# Side-chain swaps in a minibinder against a Nostoc DUF4440 protein

The target is a DUF4440 domain-containing protein from Nostoc, possibly a single domain of it.

Target sequence: MGASGRRYSRQYVLDEMEKRYASPEEDTWQTRDFHCLEIAAENYLVTYTLIQGTRITRRSTIWRQTPQGWKIVYHQGTVVENA

Starting binder: GLELVGKSVATHKGKEYRIYVFYDSETDEYEIIVFIFDDDDDDDELLGIIEFTIPASSVKELLDDLEDGLPDDEDFTAELAMIQRFALFILLNQ

Modelled complex:
Amino acid sequence: MGASGRRYSRQYVLDEMEKRYASPEEDTWQTRDFHCLEIAAENYLVTYTLIQGTRITRRSTIWRQTPQGWKIVYHQGTVVENA
Amino acid sequence: GLELVGKSVATHKGKEYRIYVFYDSETDEYEIIVFIFDDDDDDDELLGIIEFTIPASSVKELLDDLEDGLPDDEDFTAELAMIQRFALFILLNQ
Repeated sequence: MGASGRRYSRQYVLDEMEKRYASPEEDTWQTRDFHCLEIAAENYLVTYTLIQGTRITRRSTIWRQTPQGWKIVYHQGTVVENA
Repeated sequence: GLELVGKSVATHKGKEYRIYVFYDSETDEYEIIVFIFDDDDDDDELLGIIEFTIPASSVKELLDDLEDGLPDDEDFTAELAMIQRFALFILLNQ
């Protein structure tokens, strides 16, 4: 008795989001190459590449899980030169 | 109503996550919707959906606690912080 509901293609989902929520694609940020490493108990280093149009930076953020929730305890960005 | 304020794409362990971040001015909350696909680029099917909300005050507290400031890093936004928190959630639970 599983839900035999509709299967949604990637293109259908993306088209519905664009149709329902108009947004300029030139202004979107893209992130790639995520990596997460637990560097100490409840402390995580997250690294990734951020693309903002033609600007490409490599980002490092250390997150710490606390009883009050997640906190950012460090952030650094470095510009990746366009060779 | 809901306003789309950001979107991103992340890949992890053979899956592609398409992330949409909305802001609800009536509740002062961010709503995040993530569509999950295989990372094979073809015309594939939706594998799943993740939805959750984060109060905007919680994001402000995160940013206010950033000690030693990065005054020359004005590109770090609330939307980017939420995407990183979501990516962390994915990496730790898969």

None of these binders has been made or tested; all structures and binding effects are predicted.

Step 1. If the binder carried A10H/Y20W/F37Y/D75W, binding would probably be compromised. Neither the start nor this more aromatic variant docks convincingly, so contacts cannot explain the difference. The start remains the running best.

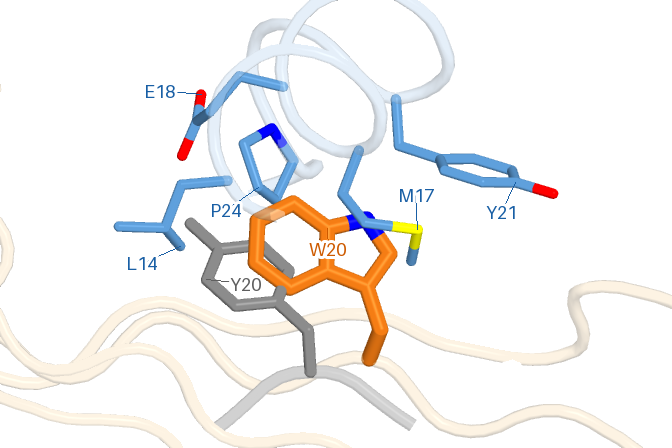
Y20W near target Leu14, Met17 and Tyr21, with the old side chain gray, the new one orange and target residues blue. The close-ups each come from a single predicted structure, whose polar contacts are dashed; the description keeps to bonds found in a majority of the models.

Step 2. For Y20T/F76H, the predicted binding verdict is unfavorable. Both swaps remove hydrophobic surface, but without a reliable placement the cause is unresolved, and the pair is dropped.

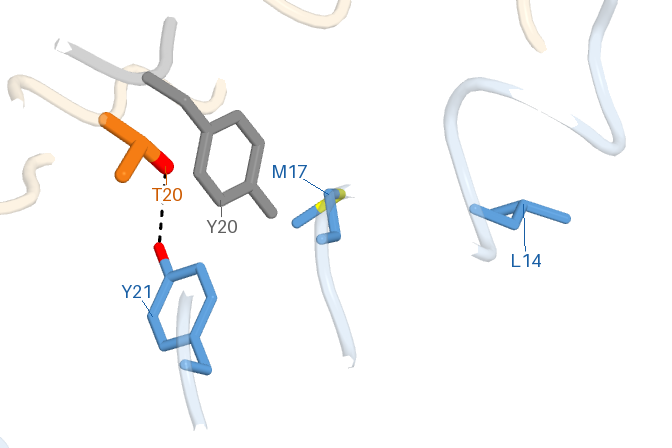
Y20T beside target Leu14, Met17 and Tyr21.

Step 3. The L4K/D44P/R85E variant is predicted to bind about as strongly as the running best. The charge changes and loop proline leave the binding mode undefined, and none is kept.

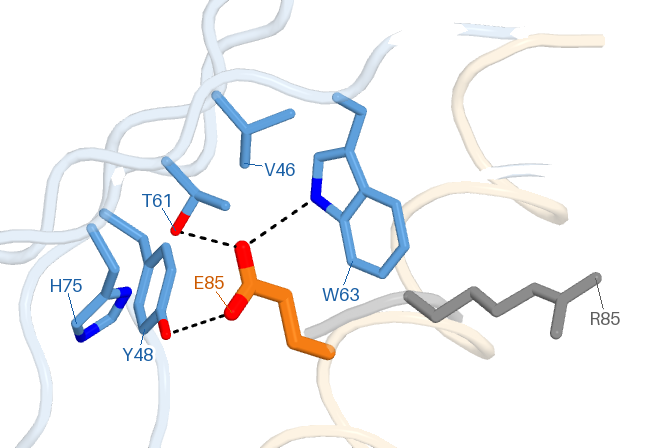
R85E near target Tyr48, Thr61 and Trp63, with the old binder overlaid on the new pose.

Step 4. A10K/F76Y/L80Y rates as roughly neutral for predicted binding. None of the new side chains touches the target consistently, and the start stays in place.

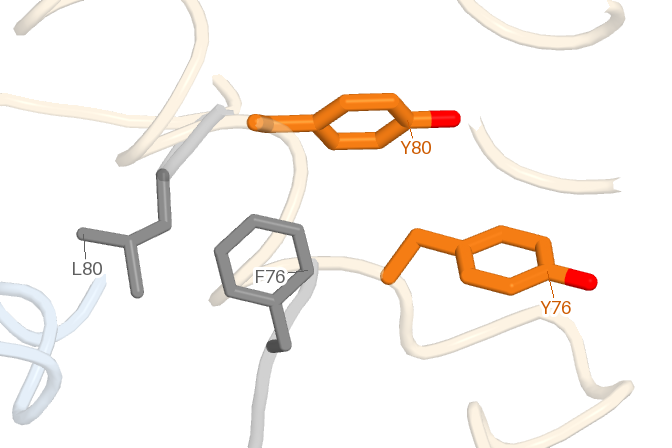
L80Y and F76Y, with the old binder overlaid on the new pose and no target residue close enough to draw.

Step 5. With R85Y/A87I, binding would probably be greatly improved. A defined interface appears: on the binder's second helix, Tyr85 lies against target Trp63 and Trp70, and Ile87 against target Phe34. Replacing a charge and a small methyl group with larger, mostly nonpolar side chains plausibly suits this aromatic face, though their contributions cannot be separated. This becomes the running best.

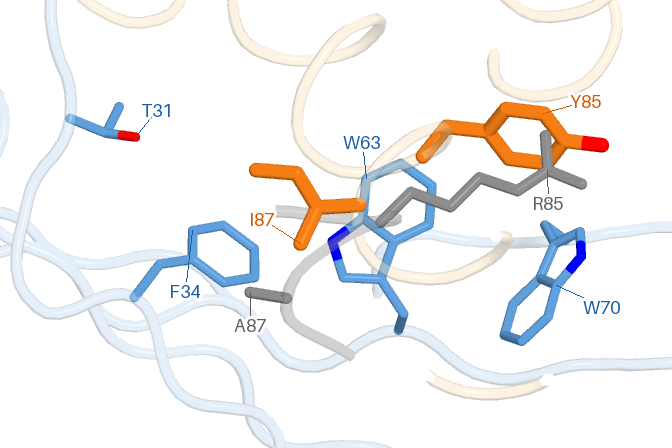
R85Y and A87I with target Thr31, Phe34, Trp63 and Trp70.

Step 6. For G6R/L70F/Q84E, the predicted verdict is favorable. In the binder's first strand, Gly6 only grazed the target, whereas Arg6 hydrogen-bonds to the backbone of target Asp27 and rests on Trp29. Binder loop residue 70 trades a marginal contact with target Ile72 for packing against Tyr74. Binder Glu84 keeps the glutamine's hydrogen bonds to target Tyr48, Thr61 and Trp63, donors well suited to a carboxylate. All three swaps are carried forward.

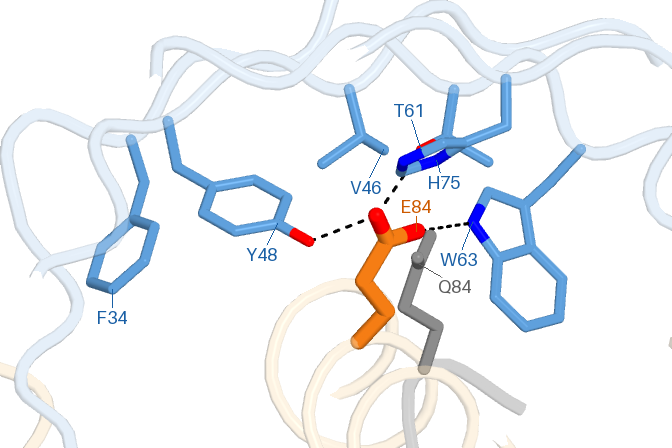
Q84E among target Tyr48, Thr61, Trp63 and His75.

Step 7. The A10G/D42E/L62I/Y85S variant is predicted to bind far less strongly than the running best. Binder Gly10 loses alanine's contact with target Phe34, and Ser85 loses tyrosine's contact with target Trp63. The pose changes, with binder Ile62 meeting target Ile72 and His75 instead of Lys71 and Ile72; binder position 42 stays unengaged. Lost nonpolar surface is a likely cause, and the set is rejected.

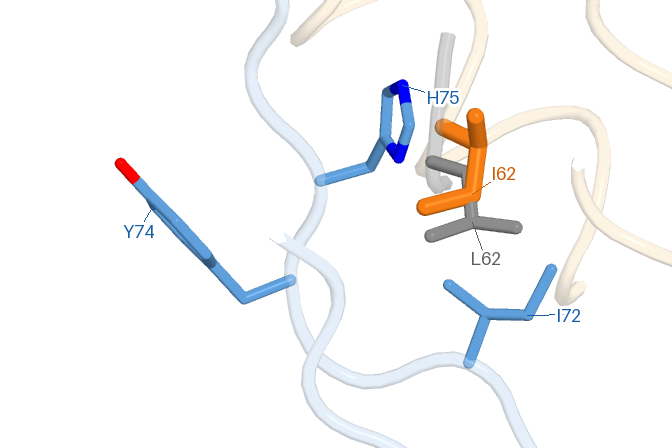
L62I near target Ile72, Tyr74 and His75, with the old binder overlaid on the new pose.

Step 8. F37R/I83M rates as a heavy loss for predicted binding. Phe37, in the binder's third strand, lay against Arg10 and Val13 of a target helix; arginine only brushes target Leu14 and Glu18. Binder residue 83 moves from target Trp29 to Thr31 and Tyr48 as the pose shifts. A positive charge may be unwelcome near target Arg10. Neither swap is kept.

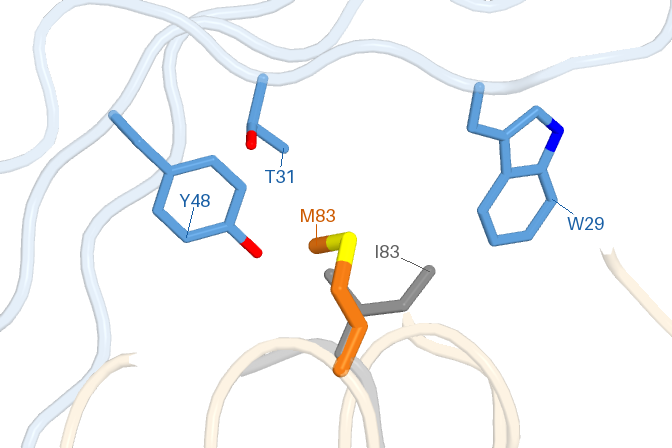
I83M with target Trp29, Thr31 and Tyr48.

Step 9. If L66E/D73T were made, binding would probably be severely compromised. Binder loop residue Leu66 covered target Ile72, Tyr74 and His75, while binder Asp73 made only glancing contacts. The variant no longer docks reliably, perhaps because glutamate brings charge onto a largely nonpolar patch, and it is discarded.

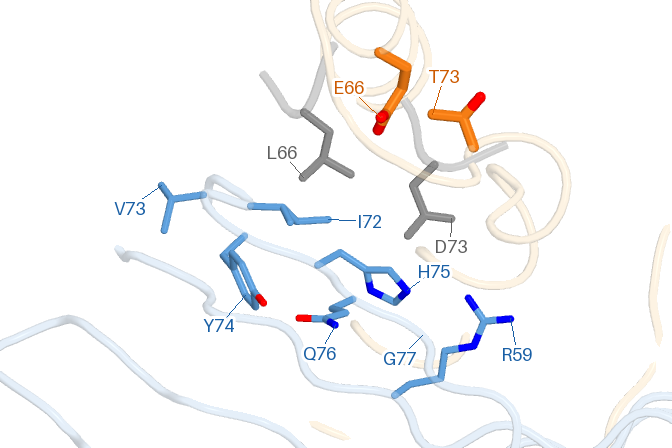
L66E and D73T near target Arg59, Ile72, Tyr74 and His75, with the variant overlaid on the earlier pose.

Step 10. For L4M/D42G/E84Q, the predicted verdict is strongly unfavorable. Binder Met4 retains the contact with target Tyr21 and adds Pro24, while binder position 42 remains free. Binder Gln84 still hydrogen-bonds to target Tyr48 and Thr61, but exchanges Trp63 for His75. Elsewhere, binder Lys7 loses its salt bridge to target Glu25, and binder Phe76 and Leu80 lose nonpolar contacts. An acid may suit position 84 better, although glutamine served in step 5. The running best stands.

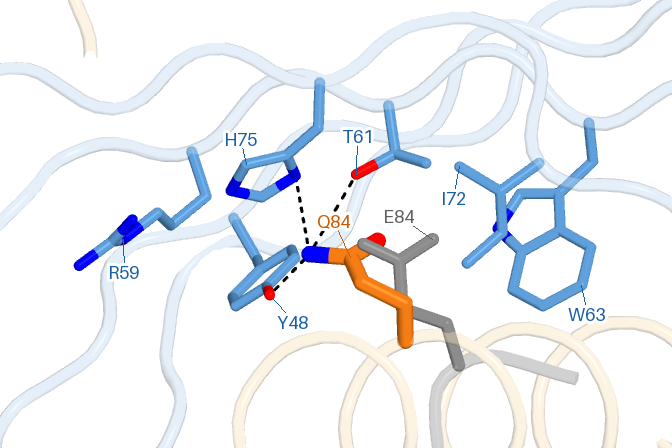
E84Q among target Tyr48, Thr61, Trp63 and His75.

Step 11. The L4I/L62F/L92D variant is expected to bind far more weakly than the running best. The binder's leucines met target Tyr21 (Leu4), Lys71 and Ile72 (Leu62), and Tyr44 and Trp70 (Leu92). No dependable pose survives. Aspartate may be costly against aromatic rings, or phenylalanine may crowd position 62. The set is dropped.

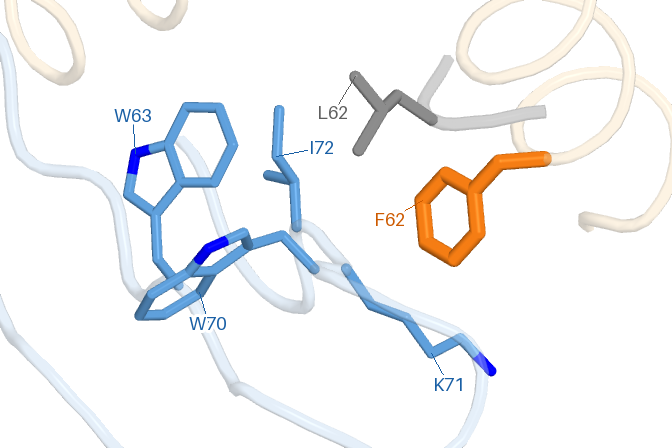
L62F near target Trp63, Trp70, Lys71 and Ile72, with the variant overlaid on the earlier pose.

Step 12. A10R/E84Y rates as a major setback for predicted binding. Binder Ala10 touched target Phe34, and binder Glu84 hydrogen-bonded to target Tyr48, Thr61 and Trp63. Docking becomes uncertain, possibly because tyrosine is too large for that polar site or arginine suits the phenylalanine poorly. Both are rejected.

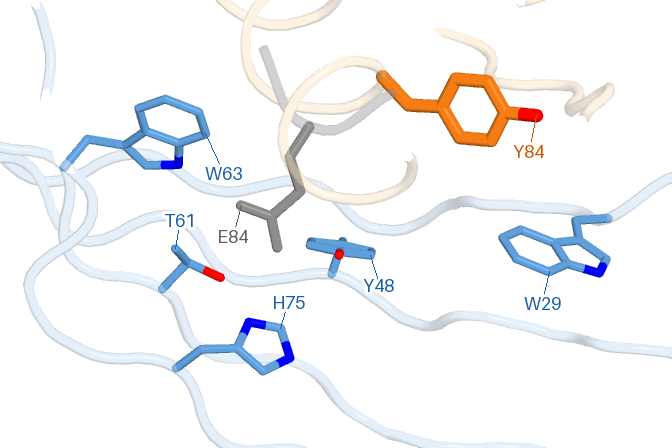
E84Y near target Tyr48, Thr61 and Trp63, with the variant overlaid on the earlier pose.

Step 13. With A10P/D38S/D75H/L88M, binding would probably be much weaker. The variant has no reliable placement. Previously, binder Ala10 met target Phe34, binder Asp38 made a backbone hydrogen bond to target Arg10, binder Asp75 paired with target Arg55 and Arg59, and binder Leu88 met target Trp63 and Trp70. Proline may distort the first strand, and histidine gives up the negative charge. Nothing is kept.

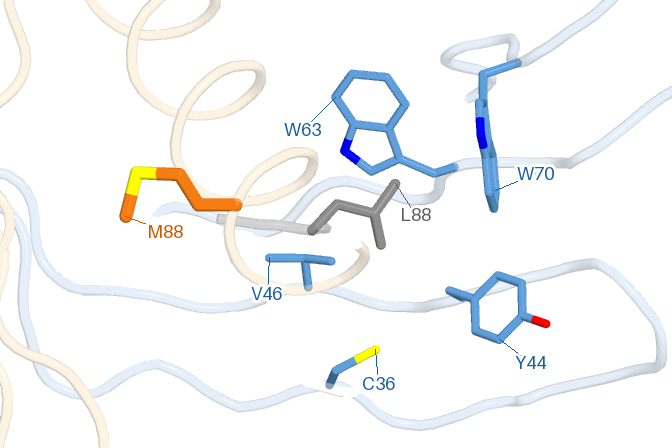
L88M near target Tyr44, Trp63 and Trp70, with the variant overlaid on the earlier pose.

Step 14. For L4V/S8W/F35Y, the predicted verdict is heavily unfavorable. Binder Val4 still meets target Tyr21, and binder Tyr35 still meets target Val13 and Met17. Binder Trp8 lies against target Trp29 and Thr31 but lacks serine's hydrogen bond to the Trp29 backbone. Other contacts are both gained and lost, leaving the size of the drop unexplained. The running best is unchanged.

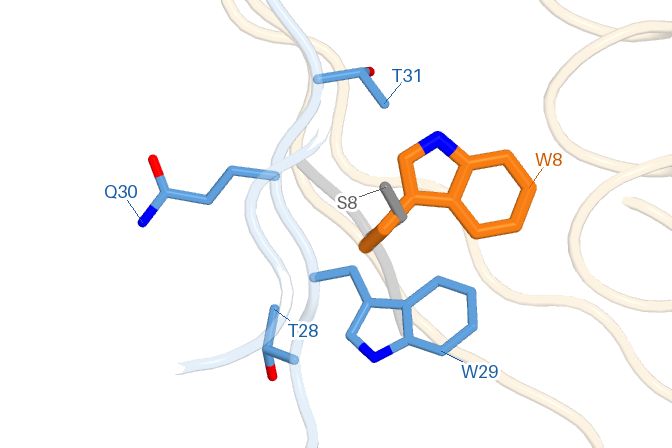
S8W beside target Thr28, Trp29, Gln30 and Thr31.

Step 15. The Y85A/L88F variant is predicted to bind much less strongly than the running best. Binder Tyr85 met target Trp63, and binder Leu88 met Trp63 and Trp70. In a shifted pose, the replacements leave those tryptophans for target Tyr48 and Phe34, respectively. As in step 7, shrinking residue 85 accompanies a displaced binder, suggesting that its ring helps seat the helix. The pair is discarded.

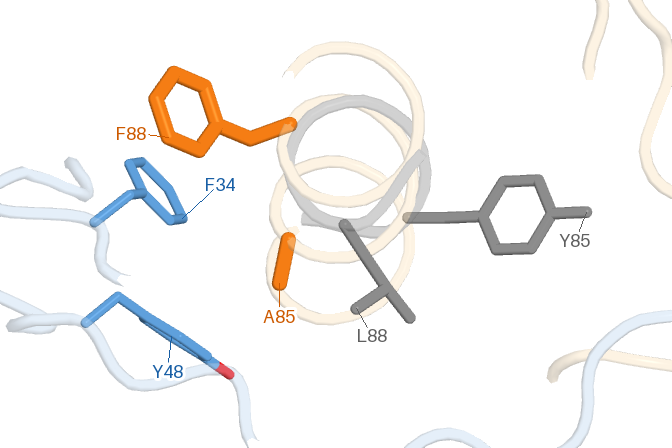
L88F and Y85A with target Phe34 and Tyr48, the old binder overlaid on the new pose.

Step 16. V9I/A10M/L80E/E84D rates as a gain for predicted binding. Binder Ile9 preserves the backbone pairing with target Trp29 and Thr31 and adds contact with Thr28, while binder Met10 offers target Phe34 a longer nonpolar chain. Binder Glu80 gives up target Leu50 but stays against Trp29 and forms a salt bridge with Arg59. The shorter binder Asp84 keeps hydrogen bonds to target Tyr48 and Thr61, though not Trp63. The new charge pair and packing may outweigh the losses, which include contacts from binder Ser8 and Phe70. All four swaps are carried forward.

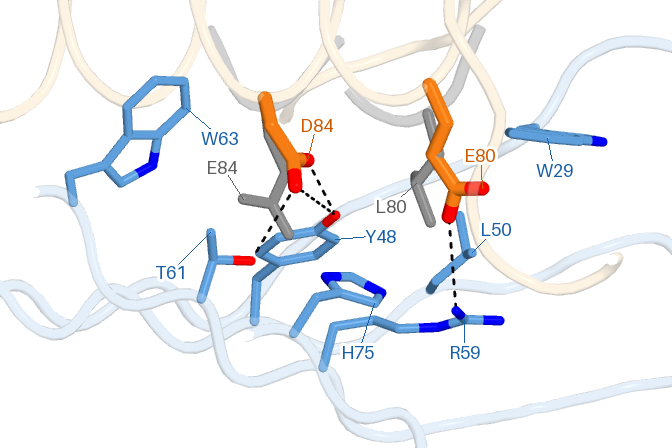
E84D and L80E with target Trp29, Tyr48, Arg59, Thr61 and Trp63.

Step 17. If D38V/D43G/E61Q/L63P were made, binding would probably be greatly compromised. None of the new residues engages the target consistently. The backbone hydrogen bond between binder residue 61 and target Lys71 disappears, as do the contacts of binder Leu62 with target Trp63 and binder Leu66 with target Tyr74. Proline may disrupt the binder's first helix and the following loop. The set is rejected.

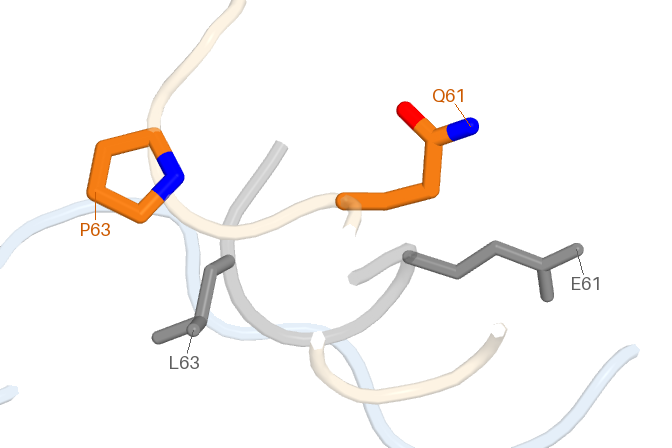
E61Q and L63P, with the old binder overlaid on the new pose and no target residue close enough to draw.

The best design overall comes from step 16 and combines the swaps of steps 5, 6 and 16. It is predicted to bind far better than the start, with a confidently modelled interface.

Final binder: GLELVRKSIMTHKGKEYRIYVFYDSETDEYEIIVFIFDDDDDDDELLGIIEFTIPASSVKELLDDLEDGFPDDEDFTAEEAMIDYFILFILLNQ

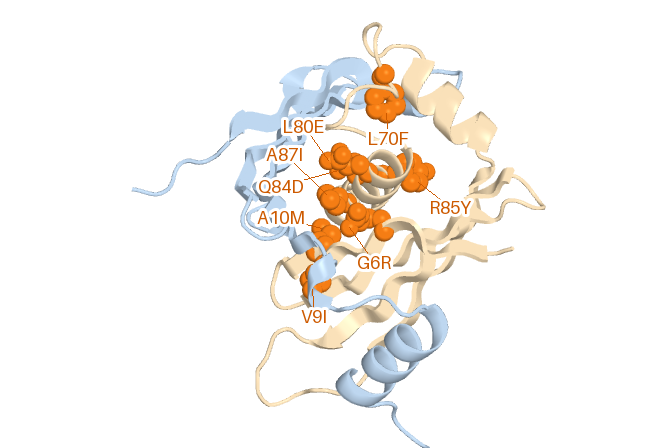
The final complex, with the target pale blue, the binder pale orange and side chains that differ from the start as orange spheres.

Because every step combines swaps, preferences at single positions are inferences. The predictions favor a binder helix with an aromatic at 85 and aliphatic residues at 87, 88, 91 and 92, covering target Phe34, Tyr44, Trp63 and Trp70. They also favor acids at binder 84, accepting hydrogen bonds from target Tyr48 and Thr61, and at binder 80, facing target Arg59.

The binder's first strand pairs with the backbone of target Trp29 and Thr31, with arginine at 6 and nonpolar residues at 9 and 10. Binder Tyr20, Phe22, Phe35 and Phe37 cover target Val13, Met17 and Tyr21, while binder Leu62 and Leu66 cover the strand around target Ile72.

Within the binder, the predictions argue against charge at 37, 66 or 92, a small residue at 85, a bulky ring at 84, and proline in the first strand or first helix.